# Fitting a minibinder to a Haloarculaceae response regulator

A lone tryptophan, flanked by phenylalanines near the end of the chain, marks the binding site on this target, a response regulator from Haloarculaceae (possibly just one domain of it). The binder was a helical miniprotein of 67 residues.

Target sequence: MAADRSADRVPDRDVAPVEVLMVEDNPGDARLAEEAFDALDRLVELTVVADGTAALDRLLSTDSAPPALVLLDLDLPDITGRNVLERLKSEPTVRHIPVVVFSSSDDPADIRETYDHHANAYMTKPRDADEFFRAIRRLDAFWFSTAALPGGGDA

Starting binder: PPSLLEYLMNSPLFFRMSTIFLNMPPPELIEEAEEILKEVPEDQKEFFRRIFEIMKRVVAEEEAEAQ

Backbone model:
Amino acid sequence: MAADRSADRVPDRDVAPVEVLMVEDNPGDARLAEEAFDALDRLVELTVVADGTAALDRLLSTDSAPPALVLLDLDLPDITGRNVLERLKSEPTVRHIPVVVFSSSDDPADIRETYDHHANAYMTKPRDADEFFRAIRRLDAFWFSTAALPGGGDA
Amino acid sequence: PPSLLEYLMNSPLFFRMSTIFLNMPPPELIEEAEEILKEVPEDQKEFFRRIFEIMKRVVAEEEAEAQ
Repeated sequence: MAADRSADRVPDRDVAPVEVLMVEDNPGDARLAEEAFDALDRLVELTVVADGTAALDRLLSTDSAPPALVLLDLDLPDITGRNVLERLKSEPTVRHIPVVVFSSSDDPADIRETYDHHANAYMTKPRDADEFFRAIRRLDAFWFSTAALPGGGDA
Repeated sequence: PPSLLEYLMNSPLFFRMSTIFLNMPPPELIEEAEEILKEVPEDQKEFFRRIFEIMKRVVAEEEAEAQ
């Protein structure tokens, strides 16, 4: 197995990074997410795209492996995040990929609508860096640990 | 047809559990997760109990690191 030298850290040998696609047009939030994923014990390669069209182009491309998870901001400049979510979940090749939506809204109606469009979780944007790091650590434990899901020890 | 795991991960109970996990501080999180477990149908209880154990372990780790 080849070591992946594209990460900032010397990876544990034979461990490929977990790929996360983040759809976010705010550079501050993107940098904070990069810091939060870098703080994990897991090697994560975070790809940030600034709009829904770029997200769909990346996800539907055959030139790269699909991400293990999508972190989707609902307020995107070219199309709404709900439109991106709907299109992702209608595509057979990518609809299995977990989508965690994040938004500044904590309105129950917005959360319910996100579920209705088949998101796997809703994260309210944290107000400070510590809350953000906690949320990303929890996301990592929930979706990327082999012990996180019943039956998740896939051979 | 979707696998049982894919079905459960797309269920309303999974969305509620994952969403509280990402958003809630520990005292409220544990209490709310226990309430969700009461709503889980018998044939899904093992899956959601394992999820809850993961949540409790992560919370305990966070509390240990804060000290």

All structures were computed, and the effect of each mutation was inferred from a model's assessment of the interface, not measured.

The tryptophan, W143, shared a target helix with R138 and F142, beside a strand carrying A121 to T124. The binder laid its second helix across this surface, with its first and fourth helices reaching the margins. Residues numbered up to 67 below are the binder's, and higher numbers are the target's. Each variant was built on and compared with the parent, the best design up to that point.

## I54T+M55I

Both positions lay in the fourth helix, where I54 rested on A148 and M55 on F142. Given I54T+M55I, the model expected improved binding, and this variant became the parent.

T54 packed on A141 and hydrogen-bonded to T146, while I55 had no lasting target contact. M9, F14 and F47 found new contacts along the target's tail, although F47 left P150. Threonine's hydroxyl may have suited this partly polar edge, but neither mutation was tested alone.

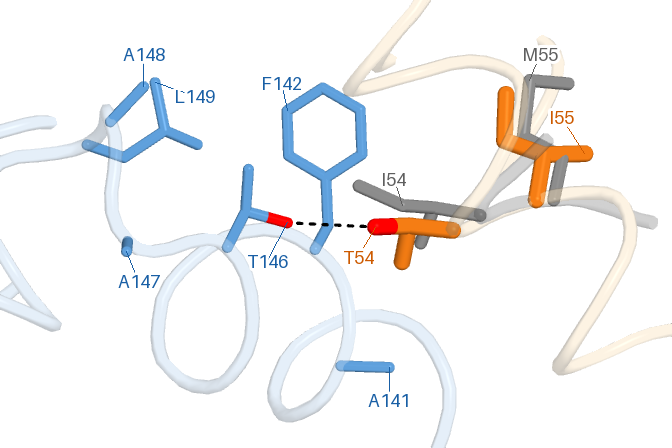
I54T+M55I near A141, F142 and T146, with old side chains gray, new ones orange and target residues blue. Throughout, dashed lines are the polar contacts of just the one model drawn; the discussion ignores those that don't recur across predictions.

## P1F+L22M+E62D

P1 grazed R95, and L22, in the second helix, packed on M123, R138 and L139. E62, in the fourth, lay against R134 and formed a salt bridge with R138. These mutations left the binder's predicted hold looser than the parent's.

F1 made no steady contact, M22 traded R138 for F142, and D62 kept the salt bridge but lost R134. Either the flexible methionine or the shorter acid could have fitted less well.

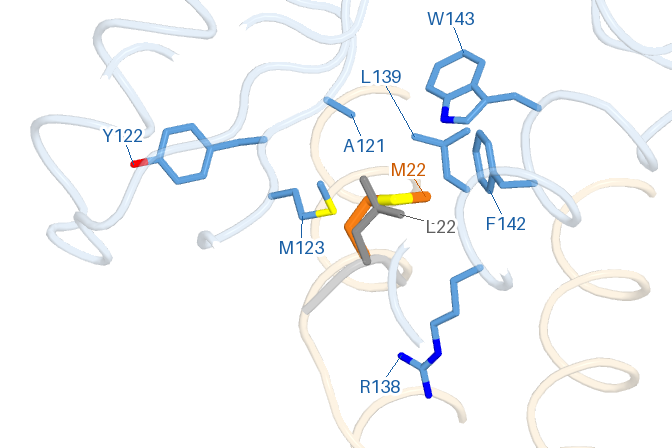
L22M among M123, R138, L139 and F142.

## F21L+F47I

F21, in the second helix, packed on R138 and F142, with a backbone hydrogen bond to R138. F47, in the fourth, lay on A148 and L149. Predicted binding under F21L+F47I was severely impaired.

L21 kept the same partners, but I47 only brushed L149. L5 and M9 lost their contacts with the tail, while R50 gained one. Leucine may have covered F142 less fully than a flat ring, though the loosened tail could also have mattered.

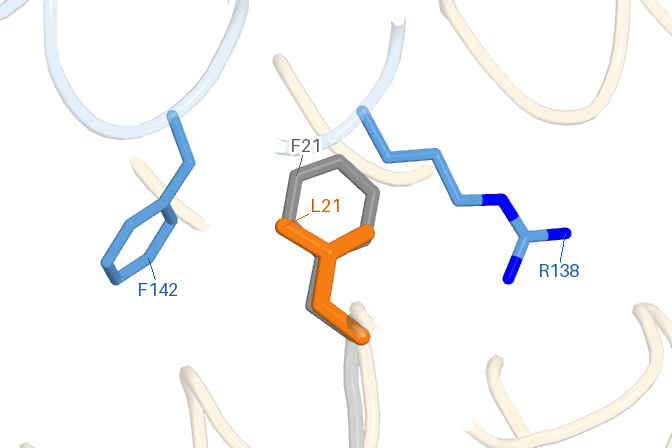
F21L beside R138 and F142.

## L22F+N23L+V58P

L22 sat against M123, R138 and L139, N23 hydrogen-bonded to the backbone of Y122 and T124, and V58 skimmed R138 and A141. With these mutations, the complex was predicted to be far less stable.

The model could not place the binder reliably, so any explanation rests on chemistry. Leucine cannot make asparagine's side-chain hydrogen bonds, phenylalanine may have crowded position 22, and proline tends to disrupt a helix.

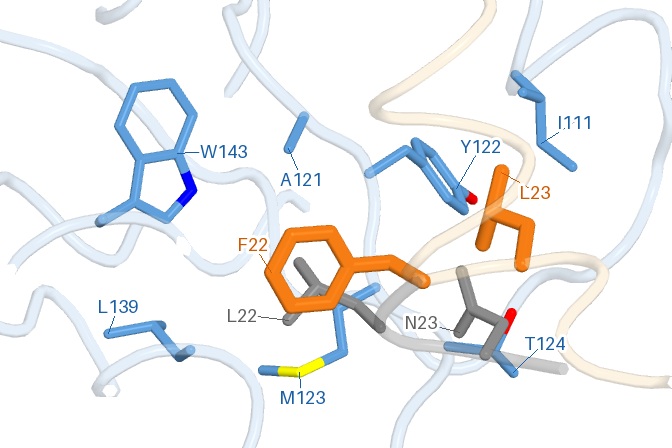
L22F+N23L near Y122, M123, T124 and L139.

## T19I+F21W

T19, in the second helix, packed on Y122 and hydrogen-bonded to its backbone, while F21 covered R138 and F142. Given this pair, the model expected greatly diminished binding.

I19 touched I111 instead of Y122. W21 kept its partners and added a hydrogen bond to the R138 backbone, and S18 and N23 gained packing. Those additions apparently did not offset the lost threonine hydroxyl, the bulkier ring, or both.

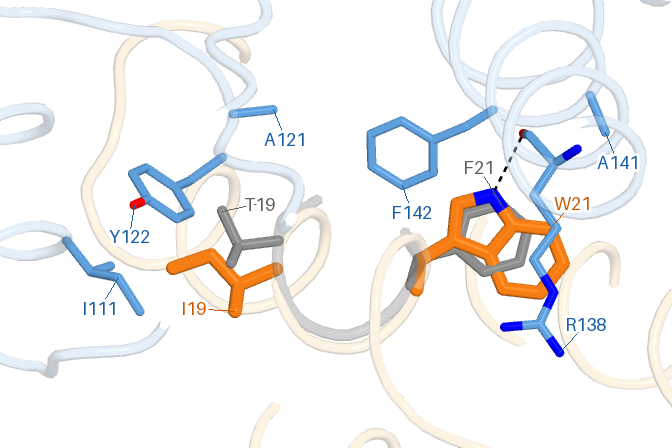
T19I+F21W near I111, Y122, R138 and F142.

## E6D+S11I+L22W

E6, in the first helix, formed a salt bridge with R95, the loop residue S11 grazed Y115, and L22 packed on M123, R138 and L139. The mutations left the modelled grip much looser.

D6 moved to H96, and I11 still only grazed Y115. W22 reached A135 but left R138. F14 gained contact with N120, but the hydrogen bonds from N10 to N120 and M24 to R138 disappeared. The large indole may have shifted the binder off its seat.

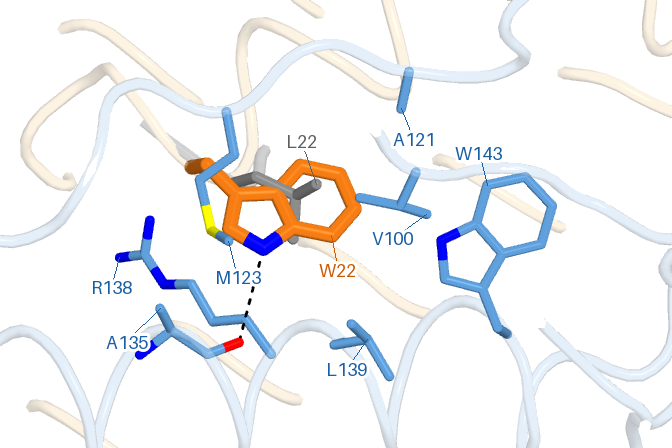
L22W among M123, A135, R138 and L139.

## L5V+E62D

L5, in the first helix, touched P150, while E62 met R134 and R138. Predicted binding under L5V+E62D was impaired.

V5 still touched P150, and D62 paired with R137 and R138 but lost R134. Both variants containing E62D had now fared worse, suggesting that glutamate's reach mattered as well as its charge, although the mutation was never isolated.

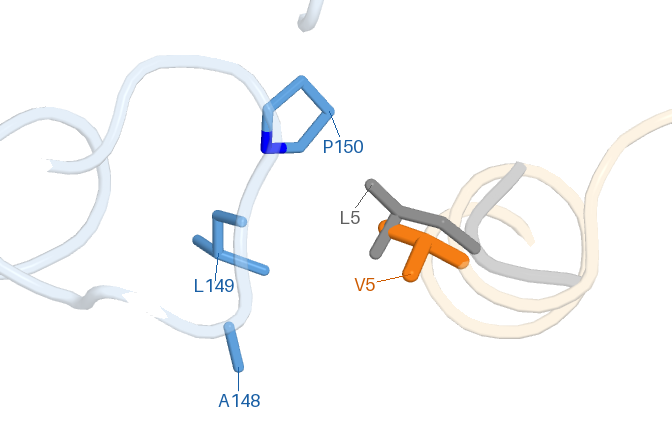
L5V beside A148, L149 and P150.

## P12E+F14H+S18A

All three positions lay in the second helix. P12 rested on Y115, F14 on F142, W143 and L149, and S18 on F142 and W143, with a hydrogen bond to the N120 backbone. With these mutations, the complex was predicted to be more stable, and the variant became the parent, retaining I54T+M55I.

E12 kept its packing and gained a backbone hydrogen bond to Y115, plausibly because replacing proline frees a backbone NH. H14 and A18 both stayed on F142 and W143. Alanine favors helices and may have suited that aromatic surface, but the credit could not be divided. The gain came despite losing the hydrogen bonds of S18 and T54 and the tail contacts of positions 14 and 47.

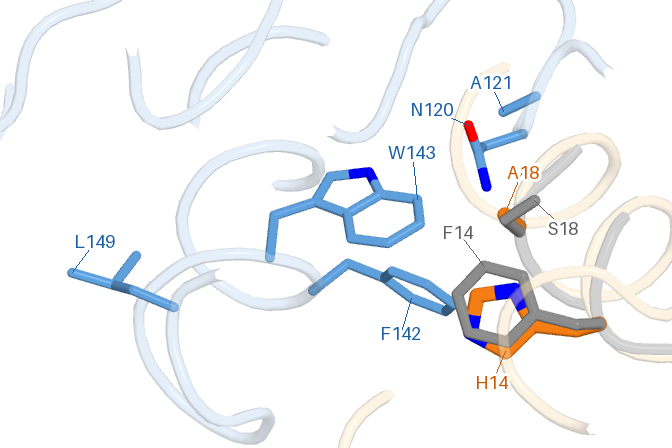
F14H+S18A near N120, F142 and W143.

## F15M+F21I

F15, in the second helix, nestled among I111, Y115 and the stretch from A119 to Y122. F21 lay on R138 and F142. Given F15M+F21I, the model expected sharply diminished binding.

M15 reached only Y115 and N120, E12 lost Y115, and T19 no longer packed on Y122. I21 kept its partners, and M17, I51 and I55 gained contacts. Methionine probably filled the hollow less well than the broad ring had.

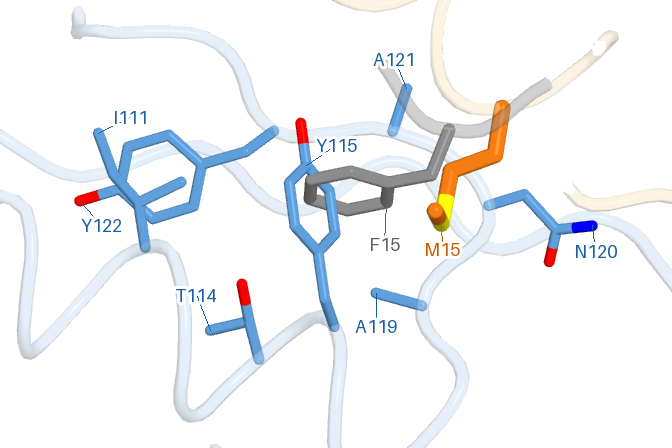
F15M among I111, Y115, N120 and Y122.

## E6R+F15L+E62R

E6 now only skimmed R95, F15 filled its hollow, and E62 met R134 and R138. These changes left the predicted hold far looser.

No dependable arrangement of the complex emerged. Both charge reversals put arginine near target arginines, where repulsion was likely, and leucine may have underfilled the hollow.

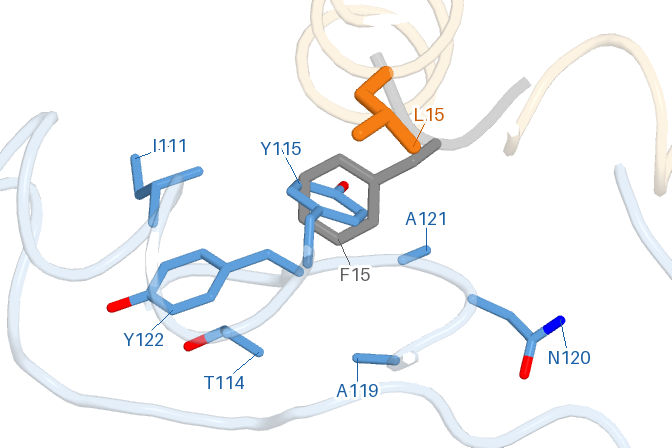
F15L beside I111, Y115 and Y122.

## E6I+E63L

E6 had only slight contact with R95, and E63, in the fourth helix, had no steady target partner. Predicted binding under E6I+E63L was essentially preserved, and the parent stayed.

I6 packed on H96, while L63 remained unengaged. Both positions seemed too peripheral for these hydrophobic replacements to matter.

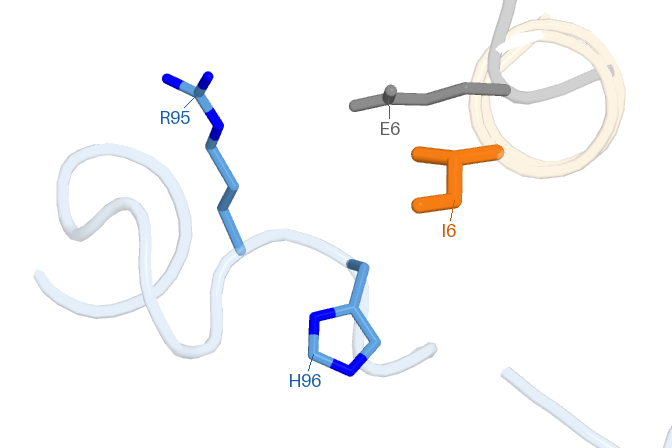
E6I near R95 and H96.

## F15P+A18L+E65K

F15 occupied the hollow by Y115, A18 sat against F142 and W143, and E65, in the fourth helix, formed a salt bridge with R137. With these mutations, the modelled complex was far less stable.

The binder's position became uncertain. Proline could have distorted the helix while removing the ring, leucine may have been too large at 18, and lysine would be expected to repel R137.

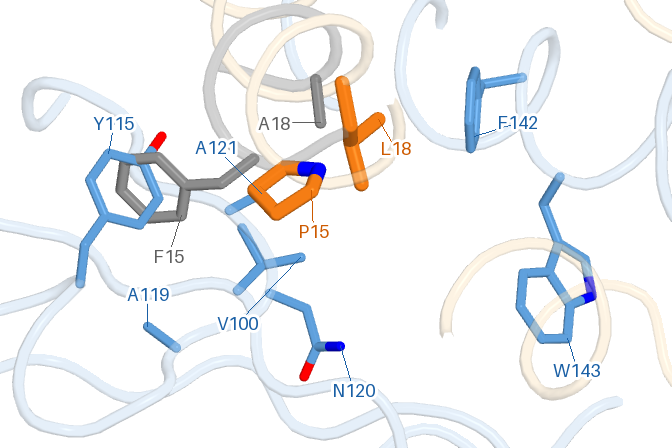
F15P+A18L near Y115, N120, F142 and W143.

## F15A+L22E

F15 lay by I111 and Y122, and L22, two helical turns along, by M123 and L139. Given F15A+L22E, the model expected greatly diminished binding.

It found no trustworthy placement. Alanine presumably left the hollow empty, while glutamate brought a charge to a largely nonpolar patch.

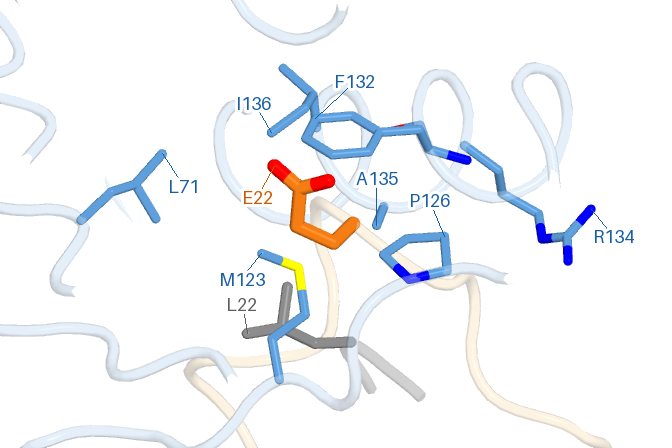
L22E near M123, R134 and A135, with the variant laid onto the earlier design's pose.

## S3E+E6I

S3, in the opening loop, had no lasting contact, and E6 grazed R95. The pair left the predicted hold about as it was, and was not carried forward.

E3 formed a salt bridge with R95, I6 packed on H96, and N10 gained a hydrogen bond to K89. Exposed polar contacts compete with water, which may explain why they added so little.

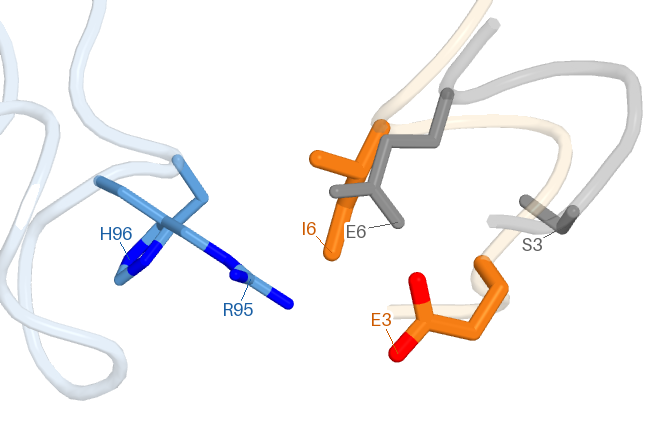
S3E+E6I near R95 and H96.

## F15L+F21Y+E62A

F15 sat in its hollow, F21 on R138 and F142, and E62 against R134 and R138. Predicted binding under these mutations was severely impaired.

The model offered no reliable structure. As in the earlier F15L variant, position 62 also lost its acid, so the smaller side chain at 15, the missing salt bridge and tyrosine's added hydroxyl were all possible causes.

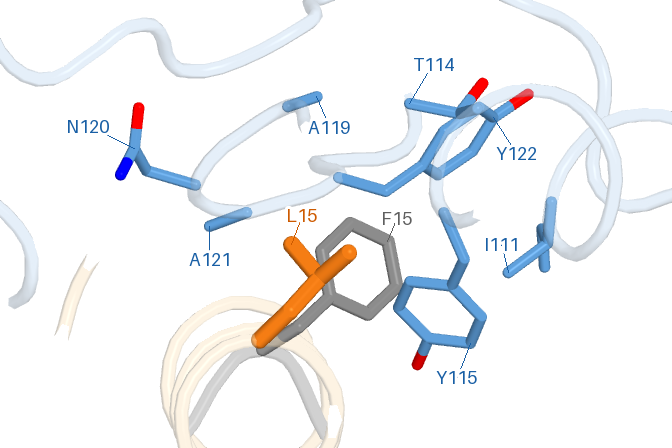
F15L among I111, Y115, A121 and Y122.

## E6I+L29I

E6 brushed R95, and L29, in the third helix, brushed R138. With E6I+L29I, the complex was predicted to be about as stable as before, so the parent remained.

I6 again packed on H96, and I29 still skimmed R138. Exchanging leucine for its isomer probably changed little at this edge.

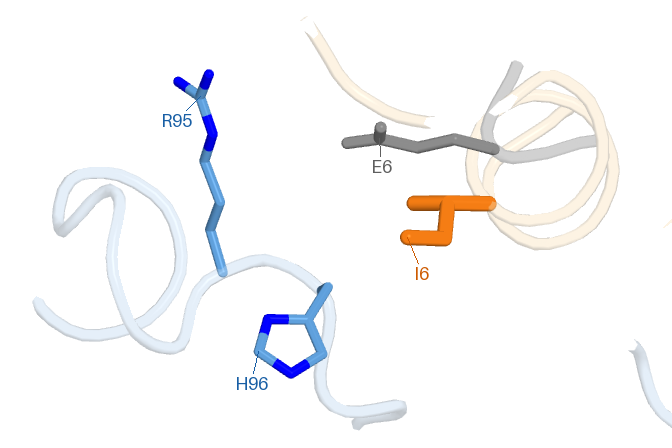
E6I beside R95 and H96.

## F21M+L29G

F21 packed on R138 and F142, while L29 lay at the fringe of R138. Given F21M+L29G, the model expected much weaker binding.

M21 kept the backbone hydrogen bond but lost the packing, and G29 had no steady contact. M17 and I55 moved onto F142, and E62 onto R137. Losing the ring was a likely cause, though glycine may also have destabilized the third helix.

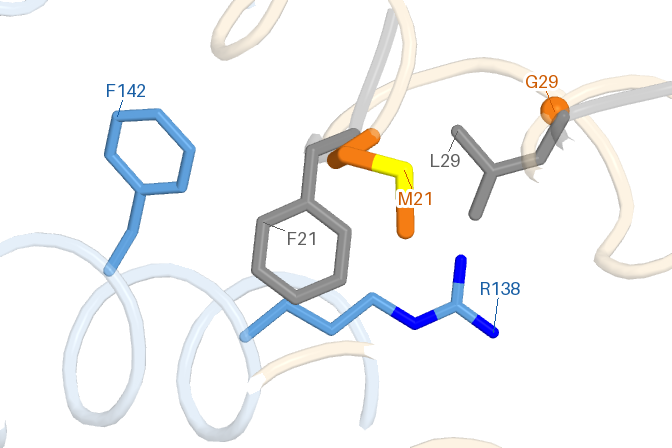
F21M+L29G near R138 and F142.

## S11F+F15I+T54M

S11 grazed Y115, F15 filled the neighboring hollow, and T54 now only skimmed A141. These mutations left the predicted hold looser.

F11 found no steady partner, I15 reached only Y115 and N120, and E12 lost its hydrogen bond to Y115. M54 packed on A141 and F142, which may have softened the cost of an underfilled hollow.

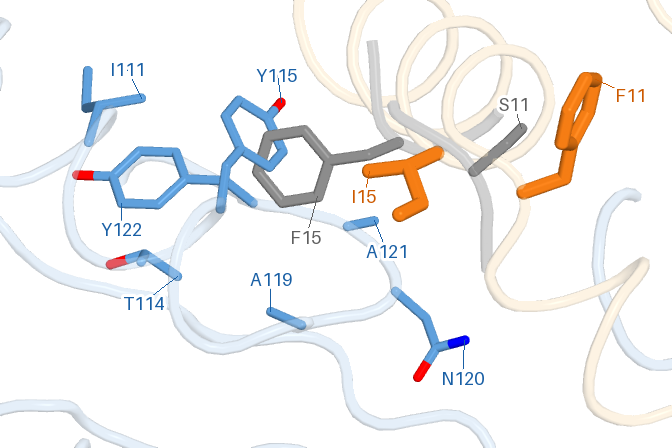
S11F+F15I near I111, Y115 and N120.

## The final design

The best design combined I54T+M55I with P12E+F14H+S18A. It was predicted to bind far better than the starting binder, with a confidently modelled interface.

Final binder: PPSLLEYLMNSELHFRMATIFLNMPPPELIEEAEEILKEVPEDQKEFFRRIFETIKRVVAEEEAEAQ

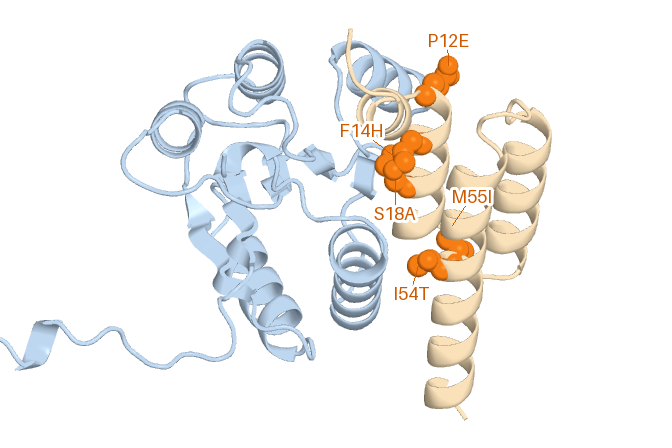
The final complex, with the target pale blue, the binder pale orange and side chains that differ from the start as orange spheres.

## What this target wants from a binder

The predictions favored a second helix anchored by phenylalanine at 15, between I111, Y115 and Y122, phenylalanine at 21, over R138 and F142, and leucine at 22, against M123 and L139. Every variant that replaced one of these fared worse, though always with other mutations present. Histidine at 14 and a small alanine at 18 suited the F142 and W143 surface, together with glutamate in place of proline at 12.

Around that core, the favored design kept N10 hydrogen-bonded to N120, and T19 and N23 to the target's strand backbone. Glutamates at 62 and 65 answered R138 and R137. Contacts near R95 and H96 made little predicted difference, and much of the contact with the tail appeared dispensable.

The predictions argued against shrinking the ring at 15, replacing it at 21, adding bulk or charge at 22, putting proline within the contacting helices, and facing the target's arginines with positive charge.